Engineer: The target is a carboxymuconolactone decarboxylase family protein from Pseudomonadota: MLINSIYGNIYQRGVLTTKERHIATLSALIAMGGSKRQLSFQGLAAYKLGITKEEIQEILIQNAIFSGFTRAMNAAVLLDEAYKKYVQGKDSEA

The starting binder is a nanobody of 122 residues: QVQLVESGGGSVQAGGSLRLSCAASGSTSSIVAVGWYRQAPGKQRELVAAILSSGFTLYADFVKGRFTISRDNAKNTVYLQMNSLKPEDTAVYYCKAYDDIDRENLDIESYWGQGTQVTVSS

Structure prediction before any mutation:
């Protein structure tokens, strides 16, 4: 994946904010279900962008309805682990 | 190697409360999530609530704040507190544990309990 190129070029087009674009990215990865490592990486990025734990929960609830509970639960596990890494990284900086 | 035992089901009048328990035993250290599911007669099994090892919770829309999932790590037990019960909550309730057997690749295996019946009379 070309994260830096895609992240810098696409996310800067306007109309949608960076946060809105990343929520859309997470939802697409949840629905696809095929790249667990990508969802883990983008979950960590979501928290760094200021998407809150509560907002991630809402994304998961919505995807349980539209993408199915299996995809939503698998995503929940991955995003939960990303949260732990994010919190640990902040503690190390402190 | 994880065994799940549900308990706490039974019959209750509409508006009543029940607390379901899902006790896990065996090699529980790699469990990353536990979910409660339900299956009413003639319906597909559906997620009710889930709790992740970090404390994240997920609730189905039909719960609408009536149910609360919680965990007691000392007892390796996950609870579903069900308040304001309605006849449409009548179902067999199953717990499901999610086991991360390969942390590098996040290969999740899952295990079902045997289920506990909840019956809500009008």
């Amino acid at each position: 994946m070309l994260i830096n190129s895609i992240y810098g070029n696409i996310y800067q087009r306007g109309v949608l904010t960076t946060k809105e674009r990343h929520i859309a990215t997470l939802s697409a990865l949840i629905a696809m279900g095929g790249s667990k490592r990508q969802l883990s990486f983008q979950g960590l990025a979501a928290y760094k962008l200021g998407i809150t734990k509560e907002e991630i929960q809402e994304i998961l609830i919505q995807n349980a309805i539209f993408s199915g509970f299996t995809r939503a639960m698998n995503a929940a596990v991955l995003l939960d682990e990303a949260y732990k890494k994010y919190v640990q990284g902040k503690d190390s900086e402190a | 190697q994880v065994q799940l035992v549900e308990s706490g089901g039974g019959s209750v009048q509409a508006g009543g409360s029940l607390r379901l328990s899902c006790a896990a035993s065996g090699s529980t250290s790699s469990i990353v999530a536990v979910g409660w599911y339900r299956q009413a007669p003639g319906k597909q099994r559906e997620l009710v609530a889930a709790i992740l090892s970090s404390g994240f919770t997920l609730y189905a829309d039909f719960v609408k704040g009536r149910f609360t999932i919680s965990r007691d790590n000392a007892k390796n037990t996950v609870y579903l507190q069900m308040n304001s019960l309605k006849p449409e909550d009548t179902a067999v309730y199953y717990c499901k544990a999610y086991d991360d057997i390969d942390r590098e690749n996040l290969d999740i295996e899952s295990y079902w309990g045997q289920g506990t019946q909840v019956t809500v009379s009008s």

Where do they meet?

Analyst: On a helical surface of the target. Numbering runs sequentially along each chain, without an antibody scheme. The binder's CDR2 lies around target Asp80, its CDR3 reaches target Arg37, Met73 and Leu78, and its CDR1 and framework touch target Val77 and Phe69 respectively. All structures and binding effects here are computed estimates, not measurements.

Engineer: Does the first replacement, Tyr98 to Leu, make the binder less effective?

Analyst: Yes, it is predicted to be less effective. Tyr98, in CDR3, rests against target Met73, and with leucine the binder has no reliable placement. Leucine is hydrophobic too, but may be a poor substitute for a broad ring beside methionine.

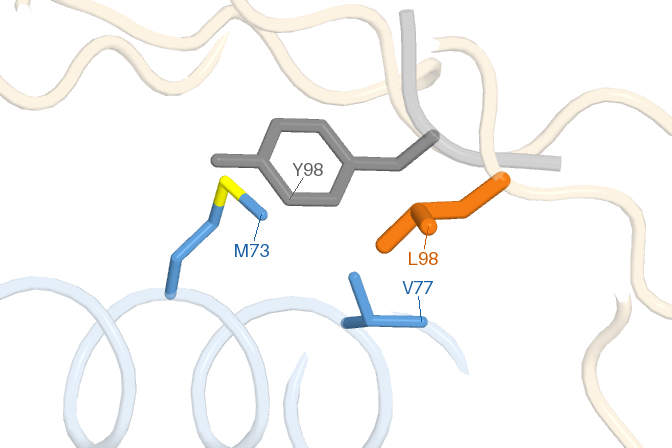
Tyr98 to Leu beside target Met73 and Val77, with the old side chain gray, the new one orange and target residues blue. The close-ups each come from a single predicted structure, whose polar contacts are dashed; the text follows the consensus of the predictions, so the two can differ.

Engineer: Which way does affinity move with Leu52 to Phe, Ser54 to Asn and Leu106 to Val together?

Analyst: Downward, in the prediction. In CDR2, Leu52 lies against target Ala76 and Asp80, and Ser54 hydrogen-bonds to that aspartate. In CDR3, Leu106 meets target Leu78. Valine may fall short, or asparagine may crowd its site, but the variant's position is uncertain and no single replacement can be blamed.

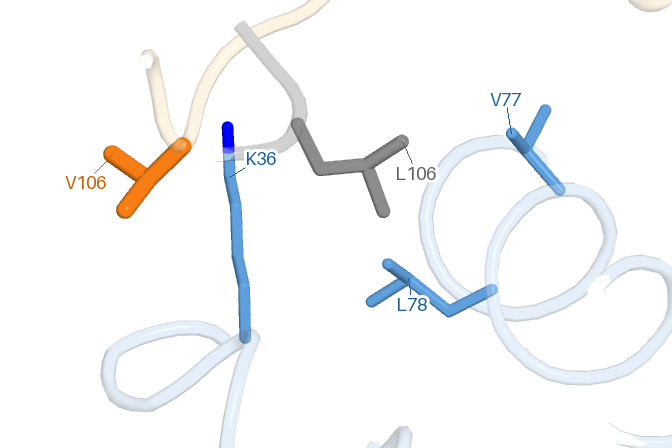
Leu106 to Val, overlaid on the earlier pose, with target Lys36, Val77 and Leu78.

Engineer: Which binds more strongly, Tyr98 to Phe or the working design, still our starting sequence?

Analyst: The working design is expected to. Phenylalanine keeps the ring that meets target Met73, yet no dependable complex emerges. That suggests the tyrosine hydroxyl matters.

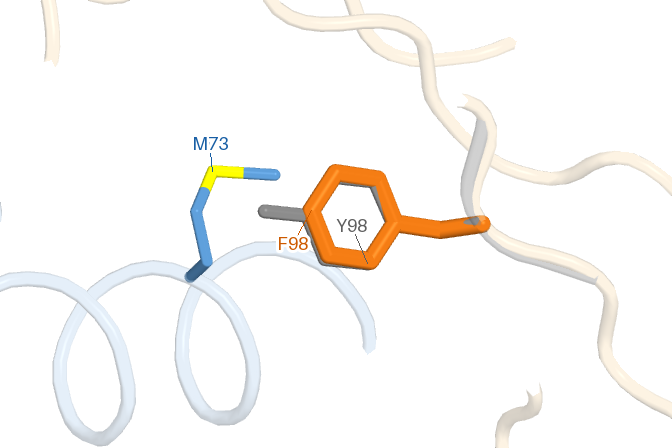
Tyr98 to Phe, overlaid on the earlier pose, with target Met73.

Engineer: Would Ser54 to Gln, Phe56 to His and Leu58 to His raise or lower binding?

Analyst: The forecast is lower binding. These CDR2 replacements affect Ser54's hydrogen bonding to target Asp80, Phe56's packing against target Lys53 and Asp80, and Leu58's faint contact with target Gln57, Ile61 and Met73. The histidines may be too polar or glutamine too long, but their effects cannot be separated, and the new pose is unreliable.

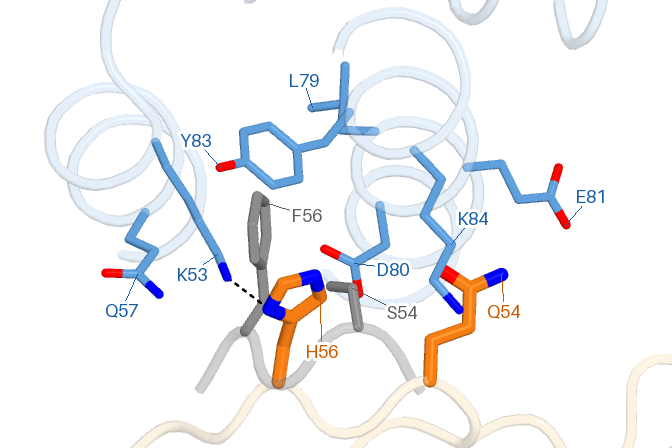
Phe56 to His and Ser54 to Gln, with target Lys53, Gln57, Asp80 and Lys84 among the residues shown.

Engineer: Do Ala50 to Tyr, Thr57 to Leu and Tyr98 to Phe weaken the binder?

Analyst: Yes, predicted binding weakens. Binder Ala50 and Tyr98 both sit against target Met73, while Thr57 only grazes target Gln57. The variant finds no convincing position. Tyrosine could overfill the space at 50, but Phe98 is already unfavorable alone, so this round says little about its companions.

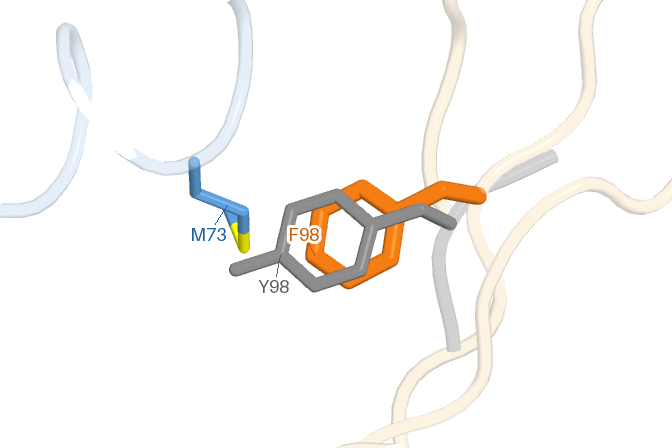
Tyr98 to Phe beside target Met73.

Engineer: Where does affinity go with Tyr59 to Met?

Analyst: Modelled affinity stays about where it is, so Tyr59 remains. This CDR2 residue only brushes target Ile61, and methionine makes no consistent contact. There seems to be little packing to lose.

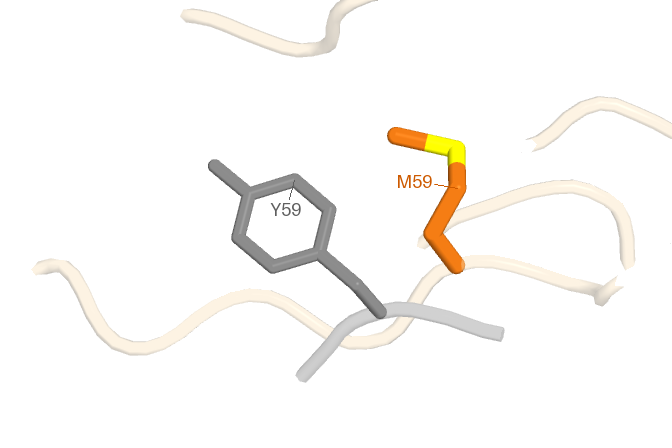
Tyr59 to Met, with no target residue near enough to show.

Engineer: How do Leu52 to Phe, Ser54 to Ala and Thr57 to Ile together rank against the working design?

Analyst: The variant appears far stronger in the prediction and becomes the working design. Phe52 keeps leucine's contacts with target Ala76 and Asp80 and extends to Met73 and Val77, a hydrophobic patch suited to a ring. Ala54 gives up the serine hydroxyl but retains the backbone hydrogen bond to target Asp80, nestling against that residue and Lys84. Ile57 forms a backbone hydrogen bond to target Gln57, which threonine hardly reaches.

Elsewhere, binder Glu46 and Leu47 gain packing with target Phe69 and Met73 respectively, and the binder's Gly55 backbone bonds to target Asp80. CDR2 seems better seated, but the credit belongs to the set. Phe52 also appears in the unfavorable second round, so its company evidently matters.

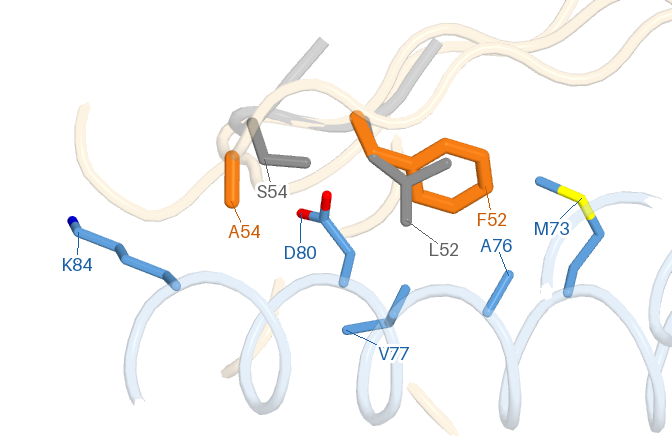
Leu52 to Phe and Ser54 to Ala, with target Met73, Ala76, Val77, Asp80 and Lys84.

Engineer: From there, would Tyr59 to Asp raise or lower binding?

Analyst: It is expected to lower it sharply. Either residue only skims target Ile61. Binder Ser53 gains a hydrogen bond to target Asp80, but binder Gly55 loses its own, and binder Glu46 leaves target Phe69. Since methionine is tolerated in the earlier design, aspartate's charge or short shape is a likelier cause than the missing ring.

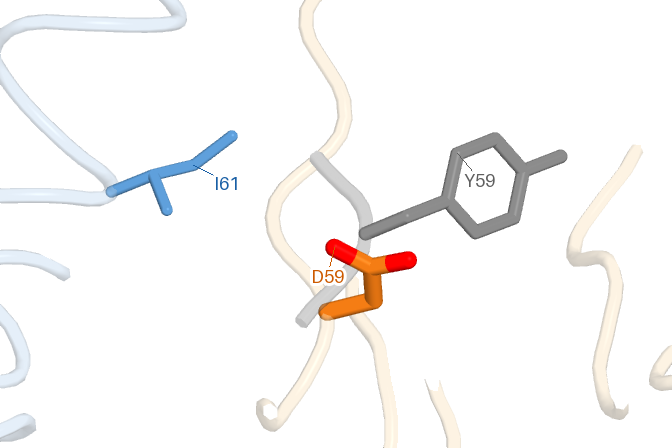
Tyr59 to Asp beside target Ile61.

Engineer: Does Asp107 to Thr make the binder less effective?

Analyst: Yes, as modelled. Neither residue holds a steady contact with the target from this CDR3 position. Binder Glu46 again loses its packing with target Phe69, but the local contacts do not explain the decline.

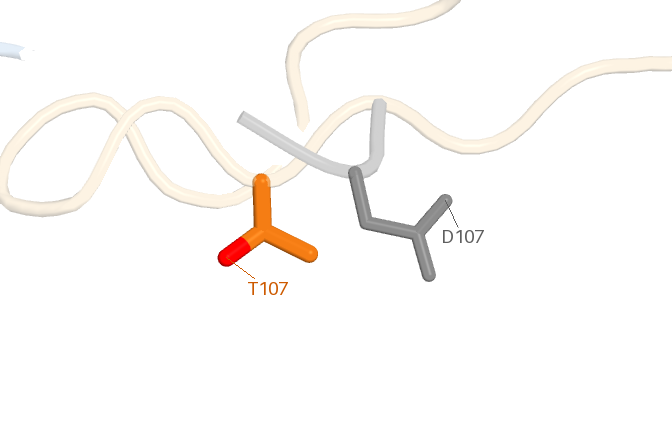
Asp107 to Thr, with the old binder overlaid on the new pose and no target residue near enough to show.

Engineer: Which way does Ser53 to Ala move affinity?

Analyst: Predicted affinity holds about level, and Ser53 stays. In the working design this CDR2 serine makes only glancing contact with target Asp80, as does alanine, so its hydroxyl looks dispensable.

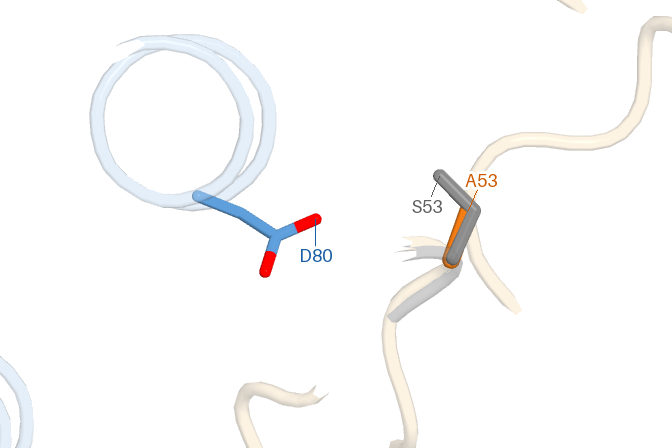
Ser53 to Ala beside target Asp80.

Engineer: Compare Tyr98 to Phe with the working design now that CDR2 has changed. Which binds more strongly?

Analyst: The working design, by a wide predicted margin. Phe98 still meets target Met73, but contacts shift elsewhere. Binder Ser53 gains hydrogen bonds to target Asp80 and Lys84, and binder Ala54 a backbone bond to target Lys53. Meanwhile the binder's Gly55 and Phe56 lose their backbone bonds to target Asp80, and its Glu46 leaves target Phe69. The hydroxyl may help set the binder's shape or orientation, though no target partner for it is evident.

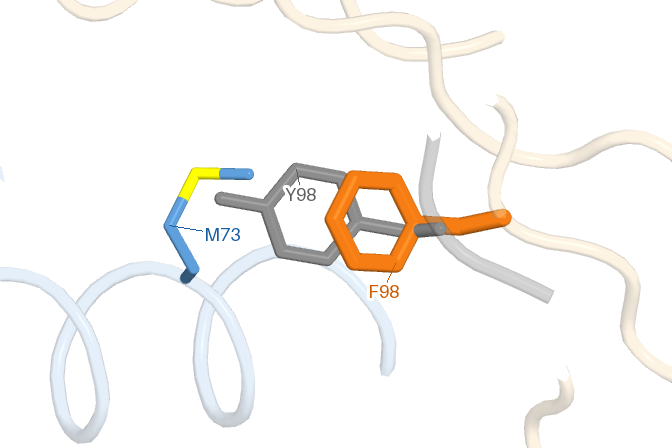
Tyr98 to Phe with target Met73.

Engineer: Would Asp100 to Trp raise or lower binding?

Analyst: Raise it, the prediction says, and Trp100 joins the working design. Asp100, in CDR3, puts a negative charge near target Glu81, whereas tryptophan lies against that glutamate and target Val77. Relief of repulsion and added packing may both help. Binder Asp107 also gains a salt bridge to target Lys36, and binder Asn105 a hydrogen bond to target Arg37, although binder Arg103 comes near the similarly charged target Lys84.

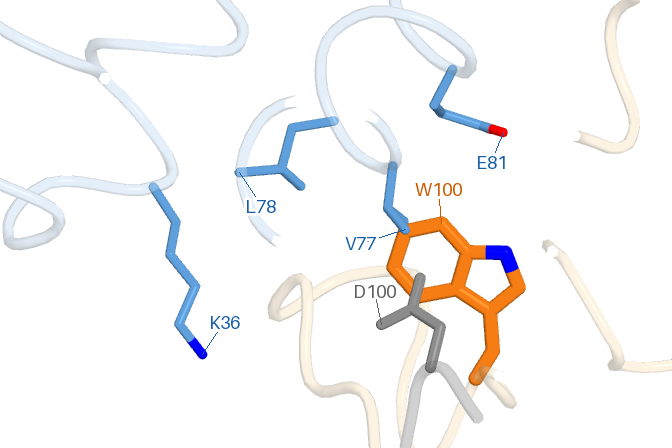
Asp100 to Trp with target Lys36, Val77, Leu78 and Glu81.

Engineer: Does Glu104 to Lys weaken the binder?

Analyst: No, it is computed to be about equally effective, and Glu104 stays. This CDR3 glutamate scarcely meets target Arg37, while lysine hydrogen-bonds to it through the backbone. Reversing the charge has little effect, perhaps because neither side chain is closely engaged.

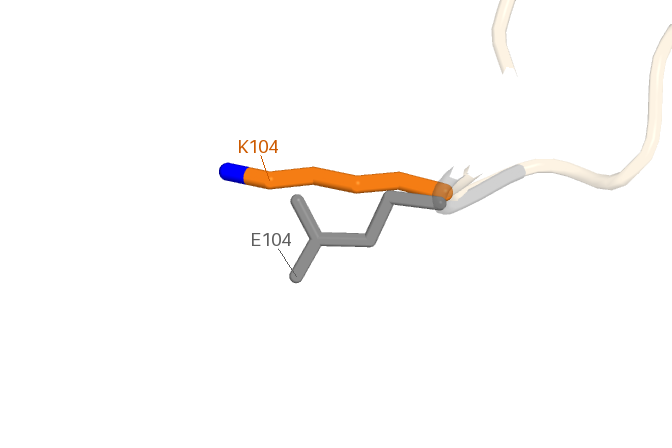
Glu104 to Lys, with no target residue near enough to show.

Engineer: Where does affinity go with Val32 to Pro, Gly55 to Ala and Asn105 to Ile?

Analyst: Steeply downward, by prediction. In the working design, Val32 of CDR1 touches target Val77, the Gly55 backbone bonds to target Asp80, and Asn105 bonds to target Arg37. The variant cannot be placed reliably. Proline restricts the backbone, alanine may hinder a turn that suits glycine, and isoleucine's side chain cannot hydrogen-bond. Any of these could contribute.

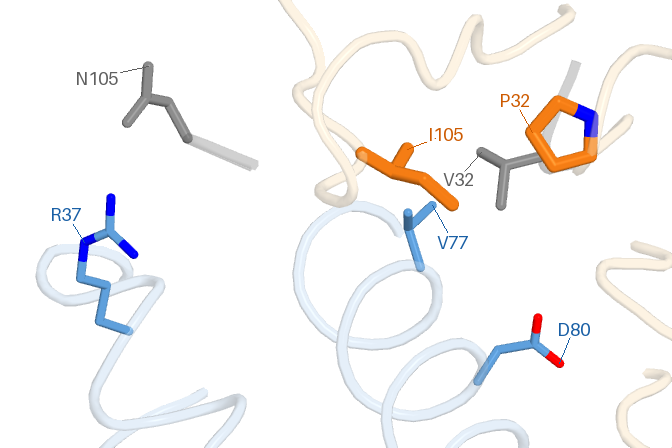
Asn105 to Ile and Val32 to Pro, overlaid on the earlier pose, with target Arg37, Val77 and Asp80.

Engineer: Which is stronger, Phe56 to Ile or the working design?

Analyst: The variant is predicted to be stronger and is carried forward. The binder's Phe56 spreads across target Lys53, Ile56, Gln57, Leu60, Leu79, Asp80 and Tyr83. Isoleucine keeps target Lys53, Leu60, Leu79 and Asp80, including the backbone bond to Asp80, and binder Gly55 gains a backbone bond to target Lys53. The smaller, branched side chain may let the loop settle better despite touching less.

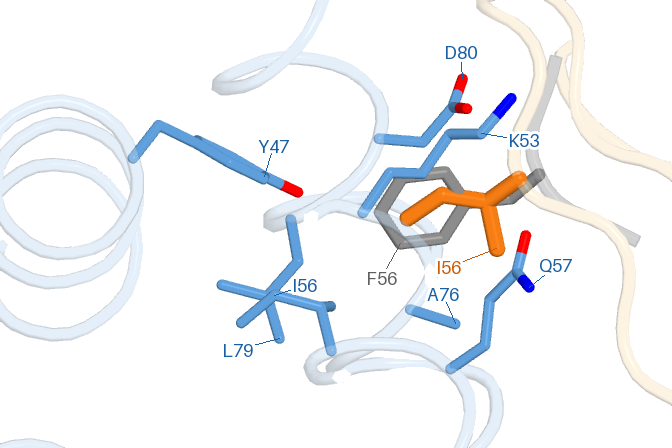
Phe56 to Ile with target Tyr47, Lys53, Ile56, Gln57, Ala76, Leu79 and Asp80.

Engineer: Would Phe52 to Asn, Asn105 to Asp and Leu106 to Trp raise or lower binding?

Analyst: Expect a large drop. Asparagine removes the ring covering target Met73, Ala76, Val77 and Asp80. Tryptophan may be too bulky where Leu106 fits against target Lys36, Arg37 and Leu78, with a backbone bond to that lysine. Asn105, by now, only grazes target Lys36. These changes come together and yield no trustworthy pose, so the cause remains open.

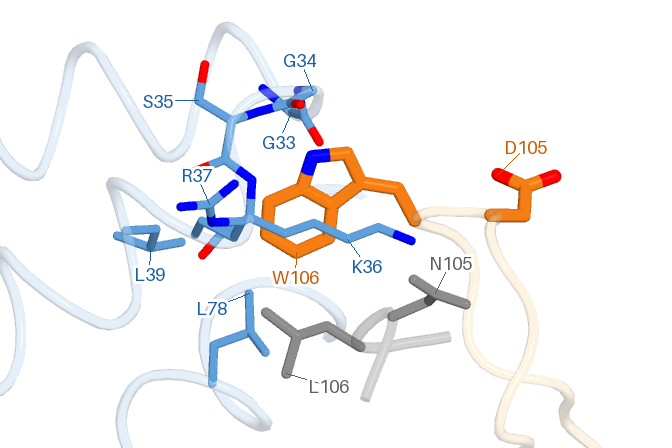
Leu106 to Trp and Asn105 to Asp, overlaid on the earlier pose, with target residues including Lys36, Arg37 and Leu78.

Engineer: Does Asn105 to Ser alone make the binder less effective?

Analyst: No, predicted binding is about equal, and Asn105 stays. Asparagine brushes target Lys36, and serine lightly touches target Lys36 and Arg37, so neither seems to contribute much.

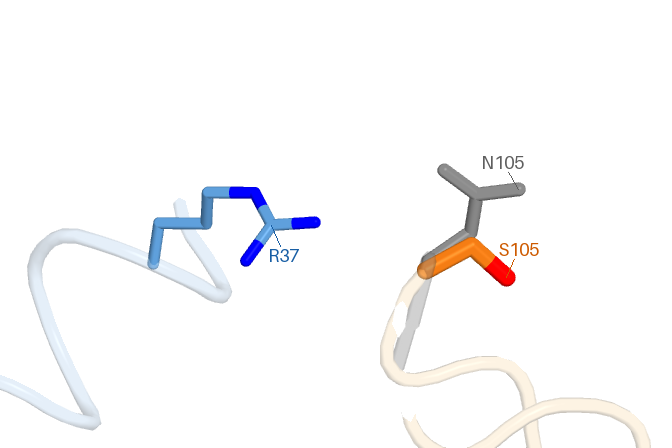
Asn105 to Ser beside target Arg37.

Engineer: Which design comes out best overall?

Analyst: The one carrying Leu52 to Phe, Ser54 to Ala, Phe56 to Ile, Thr57 to Ile and Asp100 to Trp. Its interface is confidently modelled, and it is predicted to bind far better than the start: QVQLVESGGGSVQAGGSLRLSCAASGSTSSIVAVGWYRQAPGKQRELVAAIFSAGIILYADFVKGRFTISRDNAKNTVYLQMNSLKPEDTAVYYCKAYDWIDRENLDIESYWGQGTQVTVSS

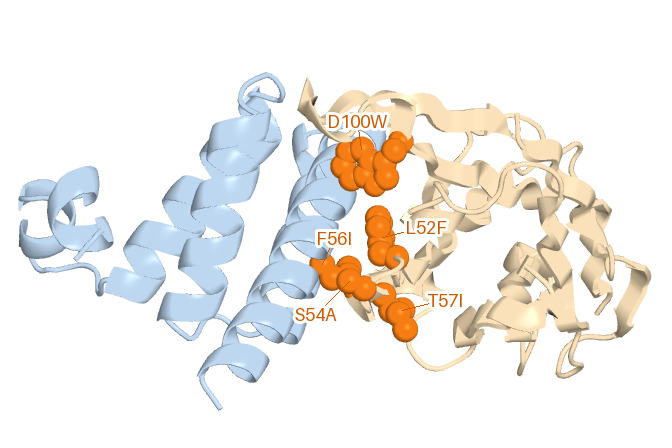
The final complex, with the target pale blue, the binder pale orange and side chains that differ from the start as orange spheres.

Engineer: What does this target want from a binder?

Analyst: The predictions favor hydrophobic cover for target Met73 and Val77. Binder Leu47, Ala50 and Tyr98 meet the methionine, Val32, Trp100 and Ile108 meet the valine, and Phe52 spans both. They also favor a CDR2 backbone that hydrogen-bonds to target Asp80, Lys53 and Gln57, here with small residues at binder positions 54 and 55, a compact hydrophobic one at 56 and isoleucine at 57. Around this core, binder Glu46 and Leu47 touch target Phe69, binder Leu106 fits against target Leu78, and binder Arg103 and Asp107 pair with target Glu81 and Lys36 respectively.

On the binder, the predictions argue against leucine or phenylalanine at 98, aspartate at 59 or 100, and threonine at 107. Polar residues at 52 and 56, proline at 32 and resizing Leu106 are suspect, though only from combined replacements. Positions 53, 104 and 105 tolerate the single replacements tried and look the most open to change.